Student: The starting design is a nanobody against an HTH cro/C1-type domain-containing protein from Actinomycetes, each numbered sequentially along its chain.

Target: MPRRERPLDPGDSDLLRFATDLRRLREKAGGPSYRAMATRAHYSAASLSEAAGGRRLPTRSLTLAYVRVCGGNLAEWEQRWRRLVSGACPVRRPCC

Starting binder: EVQLVESGGGLVQAGGSLRLSCVASGIIFSTWGLAWYRQPPGNERDWVATISRTRKLYADSVKGRFTVSRDNAKNTLYLQMNSLEPEDTATYYCWDVGNQIWGQGTLVTVSS

Structure prediction before any mutation:
């Protein structure tokens, strides 16, 4: 059997929505291939594809590079990214 | 000197129509995607419409009222705007995805 999409944790829906919205932003940009984006974003095509994969929150820099190349609103997407970091990573709490 | 130049903006009454043009100078429009964005006064730049080789896409707020098109022979991108509303007031920018170049913008003001 080919490998199926792994089950999502309860918190993964926010990451999936973030990734879906990144993919929609790419469609709004005319659907450039990740290889076409890579030169302008200064990230590999694999990194850009992974950013929109929904499995892991991409870094701030990778997110903004993806958004910039697709003509998206950087301030809006930085705020969205910051909300996900705050919800996804309680490690910043002292008791951790 | 490579640039995109928008034109056709101006003052128009609600319900009216305008056609915006974007002409590439010093470069040929990419065959990838060409897009219109707008920035309302005091607000962020919002996507309006995209034309690619195979598709036209529109923001929900402009569907049925705006039509994007291109004329490759004239190296020109168009935005036909009908049934204009005051909420359509913005500076409109064209953007060439493949060449990663923004235009300077053309102001559209829609009055009641």
């Amino acid at each position: 059997m080919p490998r199926r999409e792994r089950p999502l944790d309860p918190g993964d829906s926010d990451l999936l929505r973030f990734a879906t919205d990144l993919r929609r932003l790419r469609e709004k940009a005319g659907g450039p291939s990740y290889r076409a984006m890579a030169t302008r974003a200064h990230y590999s095509a694999a990194s850009l594809s992974e950013a929109a994969g929904g499995r892991r929150l991409p870094t701030r820099s990778l997110t903004l590079a993806y958004v910039r190349v697709c003509g998206g609103n950087l301030a809006e997407w930085e705020q969205r990214w910051r909300r996900l970091v705050s919800g996804a990573c309680p490690v910043r709490r002292p008791c951790c | 000197e490579v640039q995109l130049v928008e034109s056709g903006g101006g003052l128009v009454q609600a319900g009216g129509s305008l056609r915006l043009s974007c002409v590439a100078s010093g470069i040929i429009f990419s065959t990838w995607g060409l897009a219109w964005y707008r920035q309302p006064p005091g607000n962020e730049r919002d996507w309006v419409a995209t034309i690619s080789r195979t598709r036209k896409l529109y923001a929900d707020s402009v569907k049925g009222r705006f039509t994007v098109s291109r004329d490759n022979a004239k190296n020109t991108l168009y935005l036909q705007m009908n049934s204009l509303e005051p909420e359509d007031t913005a500076t409109y920018y064209c953007w060439d995805v493949g060449n990663q170049i923004w235009g300077q913008g053309t102001l559209v003001t829609v009055s009641s």

How does the binder sit?

Tutor: Every structure and outcome here is a computed prediction, not a laboratory measurement. The binder covers two helix ends on the target and the loops following them. Its W47, T50, S52 and L57 meet the target's E27, K28 and G30, while its W32 rests on the target's P32 and A36. In CDR3, W95, V97, G98 and Q100 reach the target's A29, R40 and V69 through G71. From the framework, Y37, E44 and W102 meet the target's C70, N73 and G71, respectively. Each candidate is compared with the reference, the best design so far.

Student: The binder's K56, in CDR2, has no steady target contact. With K to T at position 56, would predicted binding get stronger?

Tutor: No, it would stay about the same. Threonine makes no steady contact either, which probably explains the indifference. The reference keeps K56.

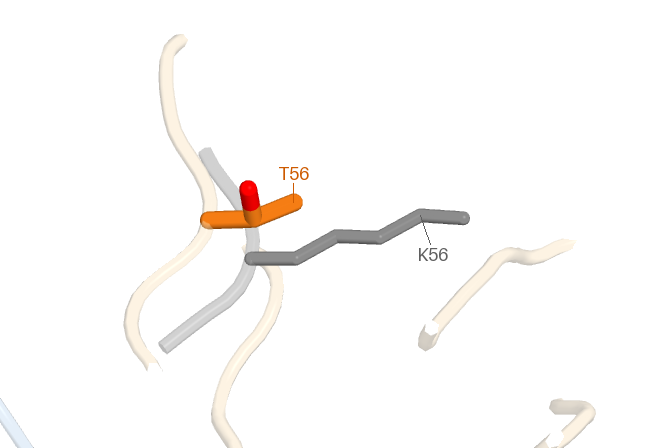
K to T at position 56, with no target residue near enough to draw; close-ups show old side chains gray, new ones orange and target residues blue. These views use one predicted model apiece and draw its polar contacts as dashes; the text goes by what most predictions agree on, which may be fewer bonds.

Student: T50, in CDR2, packs against the target's K28 and hydrogen-bonds to its backbone. How does predicted binding shift, if at all, with T to S at position 50?

Tutor: It shifts downward, and the model cannot place the binder confidently. Serine keeps the hydroxyl but lacks the methyl, which may supply packing or orient that bond.

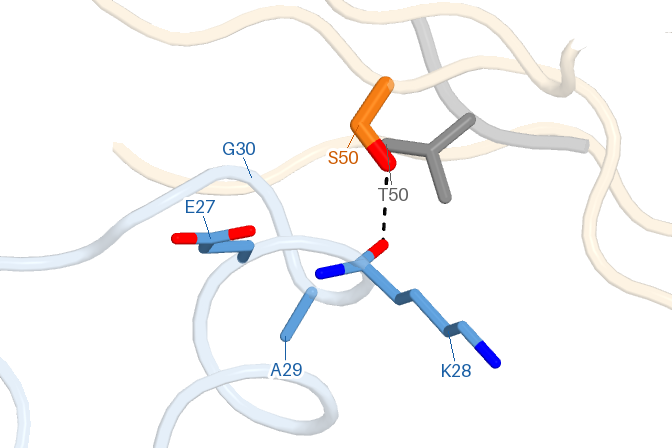
T to S at position 50, with target residues E27 through G30.

Student: At that same contact with the target's K28, is T to Y at position 50 predicted to be deleterious?

Tutor: Yes, severely. No reliable pose emerges. Tyrosine carries its hydroxyl on a long aromatic side chain, probably too large for this spot.

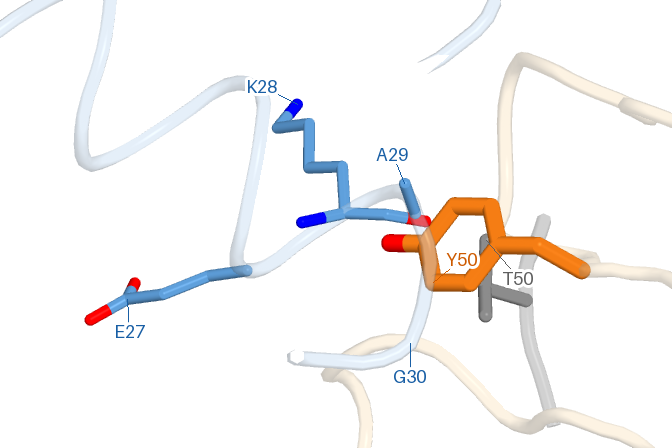
T to Y at position 50, with target residues E27 through G30.

Student: L57, in CDR2, rests against the target's E27. With L to E at position 57, is predicted binding stronger or weaker?

Tutor: Much weaker, with the binder's placement uncertain. The substitution would replace hydrophobic packing with a negative charge beside another, so repulsion is plausible.

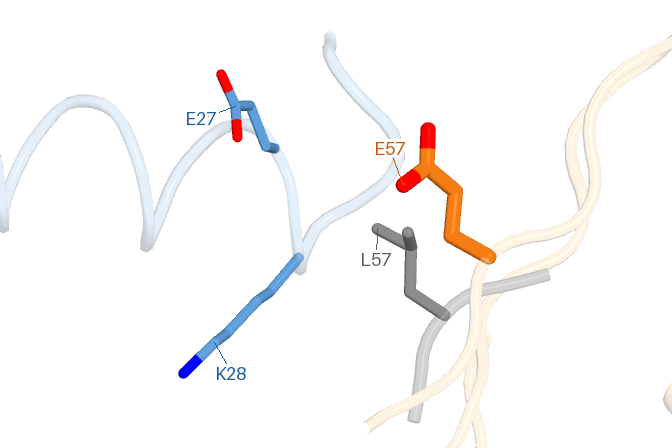
L to E at position 57, with the target's E27 and K28.

Student: Q100, in CDR3, lies against the target's R40 and V69 and hydrogen-bonds to the V69 backbone. Does Q to L at position 100 raise, lower or preserve predicted binding?

Tutor: It lowers it, leaving no dependable pose. Leucine is similar in size, but its side chain cannot hydrogen-bond, which may be the cost.

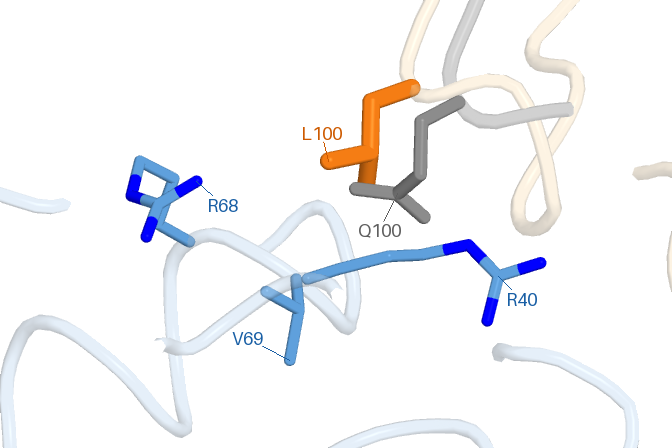
Q to L at position 100, with the target's R40, R68 and V69.

Student: In CDR2, R55 has no steady contact, while L57 touches the target's E27. With both R to Y at position 55 and L to I at position 57, would predicted binding get stronger?

Tutor: Yes, and this candidate becomes the reference. Y55 hydrogen-bonds to the backbone of the target's E27 and G31 and packs against E27 and G30. I57 touches the target's E27 and K28. A ring seems suited to the exposed backbone of a glycine loop, though this pair cannot show which substitution is responsible.

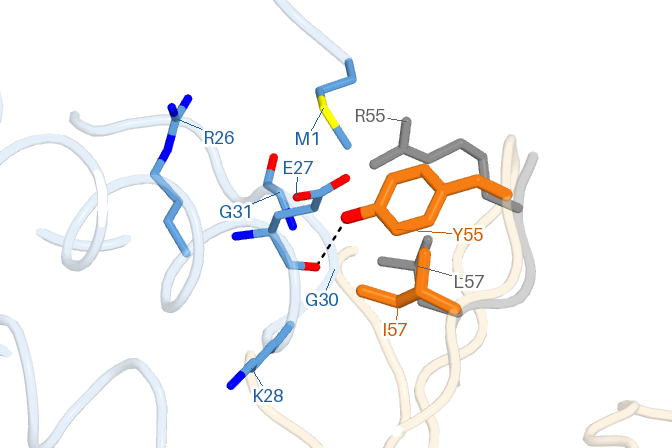
R to Y at position 55 and L to I at position 57, with target residues including E27, K28, G30 and G31.

Student: The binder's G33, in CDR1, just grazes the target's A29 and G30. How does predicted binding shift with G to Q at position 33?

Tutor: Sharply downward, and the pose becomes uncertain. Glycine probably lets the target's loop approach closely, leaving no room for glutamine.

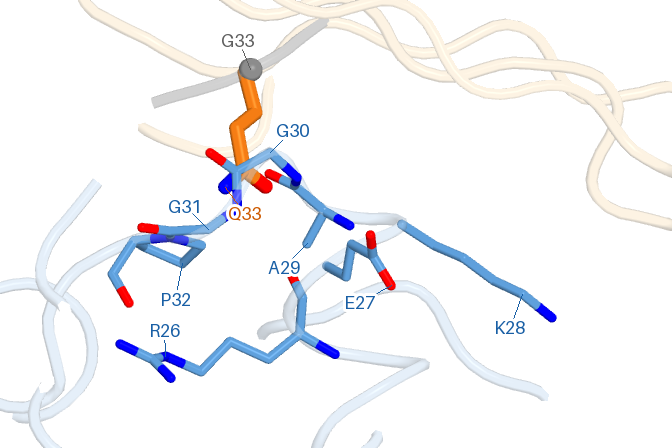
G to Q at position 33, laid onto the reference pose, with target residues R26 through P32.

Student: The binder's W32, also in CDR1, packs against the target's P32 and A36. Is W to L at position 32 predicted to be deleterious?

Tutor: No, it is advantageous, and L32 joins the reference. Leucine only brushes the target's P32, A36 and R40, so the contacts don't explain the gain. Perhaps less bulk lets neighboring residues settle better.

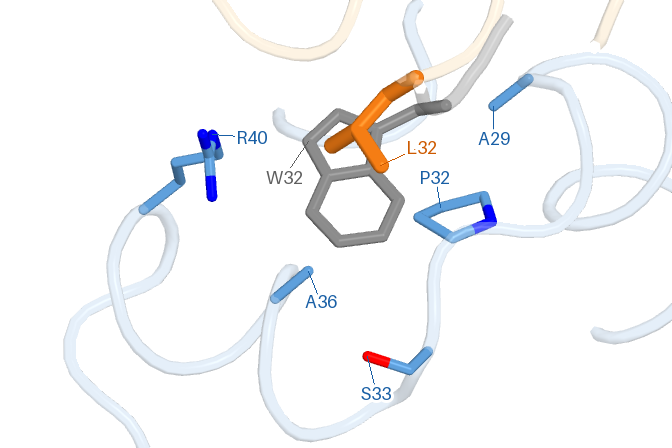
W to L at binder position 32, with target residues including P32, A36 and R40.

Student: G98, in CDR3, hydrogen-bonds through its backbone to the target's R40. With G to D at position 98, is predicted binding stronger or weaker?

Tutor: Weaker. The backbone bond remains, but no salt bridge to R40 appears despite the opposite charges. The loop may prefer glycine's conformational freedom.

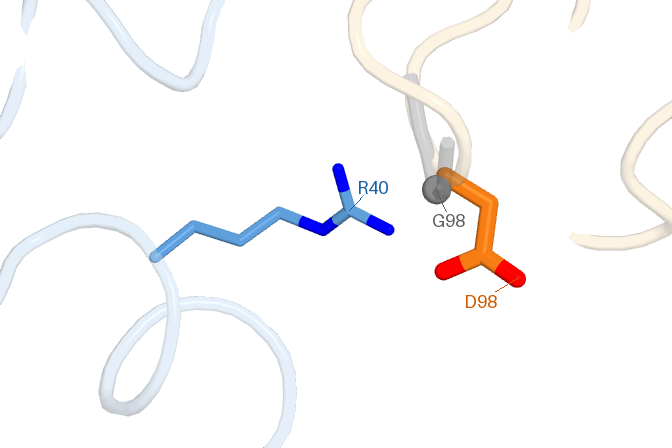
G to D at position 98, with the target's R40.

Student: Y58, in CDR2, skims the target's R24, and Q100 holds the target's R40 and V69. Do Y to E at position 58 and Q to F at position 100 together raise, lower or preserve predicted binding?

Tutor: They lower it greatly, with no trustworthy pose. Phenylalanine cannot make glutamine's side-chain hydrogen bond, but the change at 58 could also be responsible.

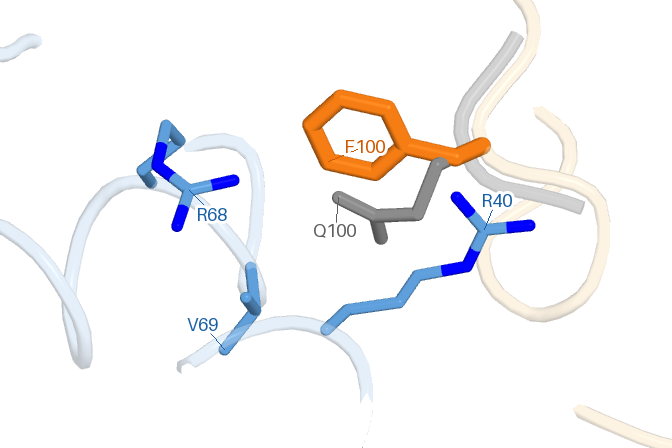
Q to F at position 100, with the target's R40, R68 and V69.

Student: In the current reference, Y55 lies on the target's G30 and hydrogen-bonds to the backbone of E27, G30 and G31. With Y to R at position 55, would predicted binding get stronger?

Tutor: No, it would weaken greatly. Arginine finds no steady contact. Because I57 stays, this reversal isolates the tyrosine, suggesting that its ring and backbone bonds matter considerably.

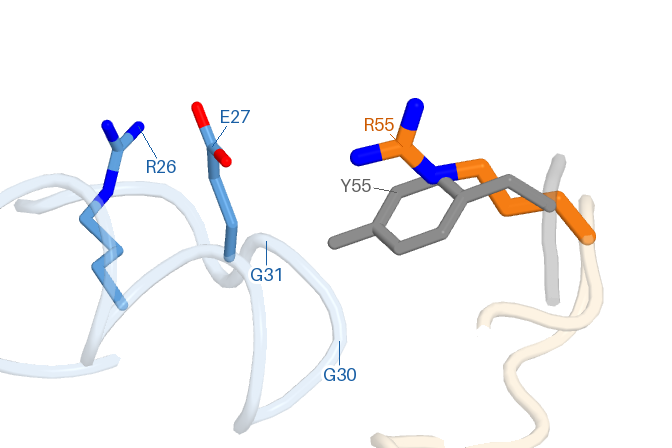
Y to R at position 55, with the target's R26, E27, G30 and G31.

Student: Y55 holds that same loop, and V97, in CDR3, touches the target's A29. How does predicted binding shift with Y to V at position 55 plus V to G at position 97?

Tutor: Downward. V55 has no steady contact and G97 only grazes the target's R40, although the binder's W95 regains packing on the target's A29. Both side chains shrink, and either loss could matter.

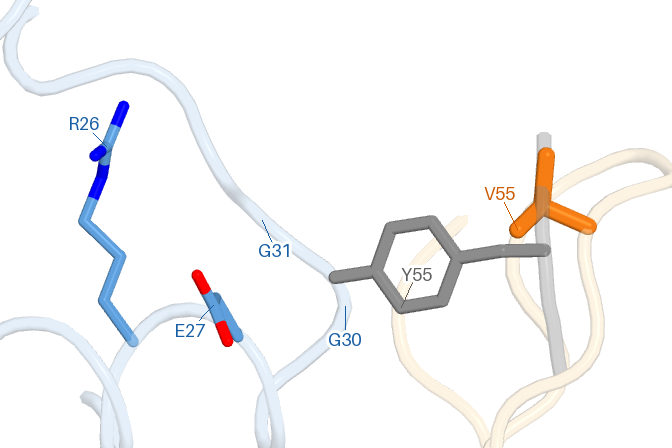
Y to V at position 55, with the target's R26, E27, G30 and G31.

Student: The binder's L32 lightly touches the target's P32, A36 and R40. Is L to Y at position 32 predicted to be deleterious?

Tutor: Yes. Tyrosine packs against the target's P32, as tryptophan does, yet both trail leucine. This position seems to favor a smaller aliphatic side chain over a ring.

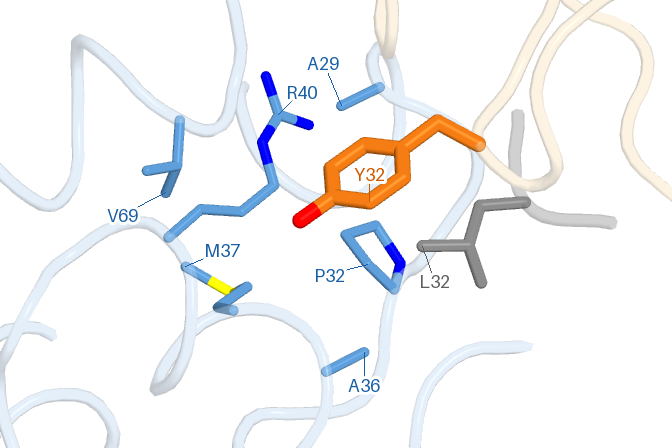
L to Y at binder position 32, with target residues including P32, A36 and R40.

Student: G98 has its backbone bond to the target's R40. With G to W at position 98, is predicted binding stronger or weaker?

Tutor: Weaker. The bond persists, and the ring gains no steady contact. Two very different side chains fall short here, again suggesting that the loop prefers glycine.

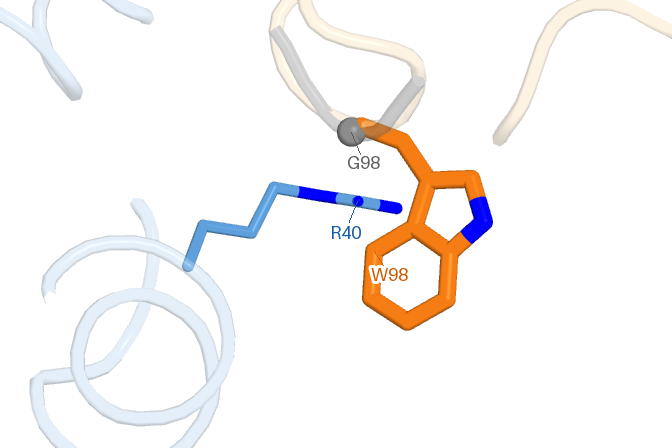
G to W at position 98, with the target's R40.

Student: Q100 still packs against the target's R40 and V69, bonding to the V69 backbone. On the current reference, does Q to L at position 100 raise, lower or preserve predicted binding?

Tutor: It lowers it greatly. Leucine keeps the packing but loses the hydrogen bond. The backbone bond to the target's R40 moves from the binder's G98 to V97, and W95 picks up the target's A29. Glutamine's amide probably helps hold CDR3 in position.

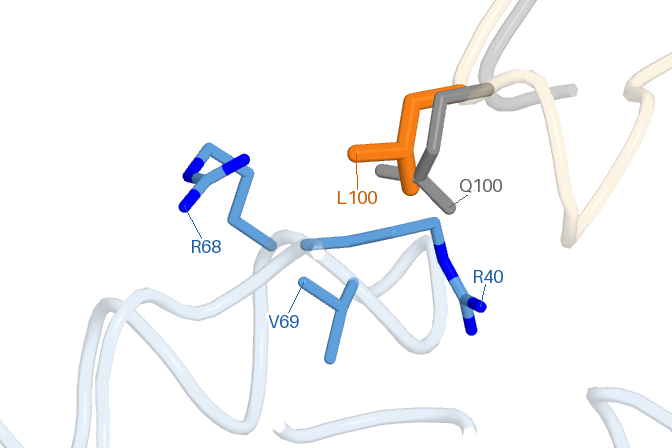
Q to L at position 100, with the target's R40, R68 and V69.

Student: Y55 bonds to the target's E27, G30 and G31, and G98 to its R40. With Y to D at position 55 and G to K at position 98, would predicted binding get stronger?

Tutor: No, it would weaken greatly, and the model settles on no convincing pose. Aspartate removes the ring and brings negative charge near the target's E27, while lysine brings positive charge near its R40. Either could hurt.

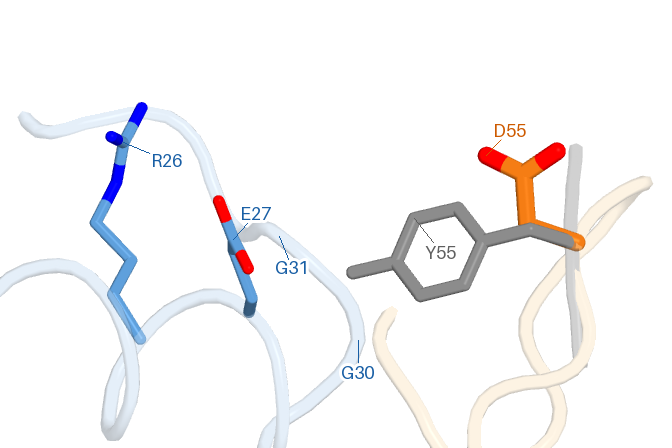
Y to D at position 55, with the target's R26, E27, G30 and G31.

Student: Given Q100's contacts with the target's R40 and V69, how does predicted binding shift with Q to R at position 100?

Tutor: Steeply downward, without a reliable pose. Arginine can donate hydrogen bonds, but it is longer and would sit beside the target's positive R40. The site probably needs a neutral donor of glutamine's reach.

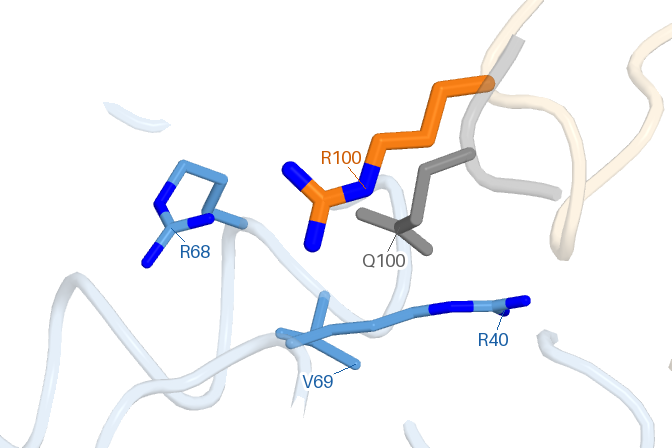
Q to R at position 100, with the target's R40, R68 and V69.

Student: V97 rests on the target's A29. Is V to M at position 97 predicted to be deleterious?

Tutor: No, it is highly advantageous, and M97 enters the reference. Methionine packs against the target's P32 and R40, while the binder's W95 covers the target's A29. The longer, flexible side chain seems to reach nonpolar surface that valine cannot.

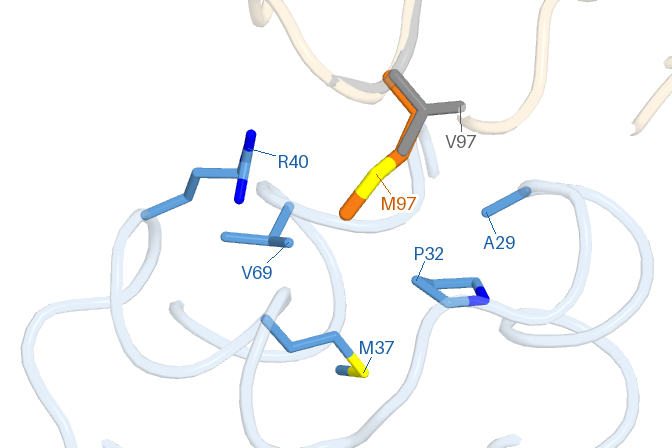
V to M at position 97, with target residues including A29, P32 and R40.

Student: T50 packs against the target's K28 and bonds to its backbone. With T to Q at position 50, is predicted binding stronger or weaker?

Tutor: Much weaker, with the placement in doubt. Smaller serine and larger tyrosine and glutamine all fall short, suggesting a snug site matched to threonine's short, branched shape.

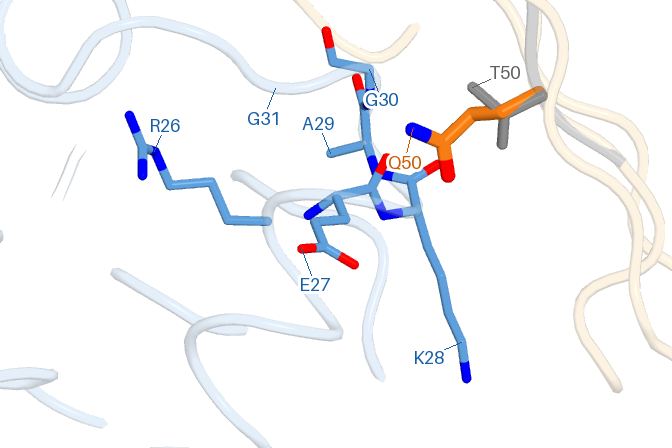
T to Q at position 50, laid onto the reference pose, with target residues R26 through G31.

Student: Which design comes out best overall?

Tutor: The one carrying W to L at position 32, R to Y at position 55, L to I at position 57 and V to M at position 97. Its predicted binding is far better than the starting design's, and its interface is modelled with confidence.

Final binder: EVQLVESGGGLVQAGGSLRLSCVASGIIFSTLGLAWYRQPPGNERDWVATISRTYKIYADSVKGRFTVSRDNAKNTLYLQMNSLEPEDTATYYCWDMGNQIWGQGTLVTVSS

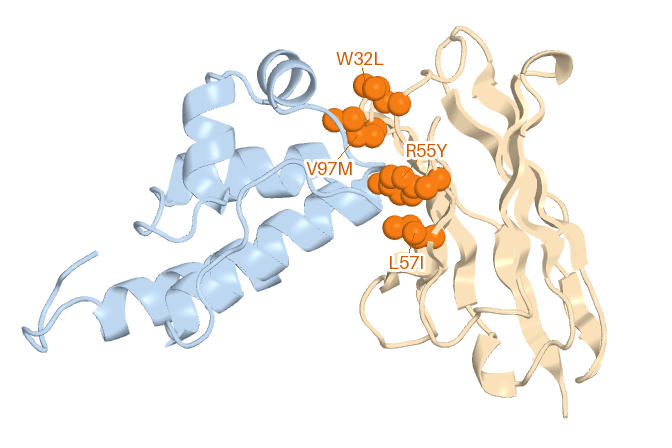
The whole final complex, with the target pale blue, the binder pale orange and side chains that differ from the start as orange spheres.

Student: What does this target want from a binder?

Tutor: The predictions favor hydrogen bonds to its exposed backbone, supported by well-fitted packing. In CDR2, that means threonine at 50 for the target's K28, tyrosine at 55 for its E27, G30 and G31, and a hydrophobic residue at 57 against its E27. In CDR3, they favor methionine at 97 against the target's P32 and R40, glycine at 98, and glutamine at 100 for the target's V69 backbone. The binder's W95 and its framework residues Y37, E44, W47 and W102 also carry contacts, though no candidate tests them.

In CDR1, the predictions favor leucine over aromatic rings at 32, and glycine over glutamine at 33. They argue against resizing position 50, giving 98 a side chain, losing the ring at 55 or the amide at 100, and placing like charges beside the target's E27 or R40.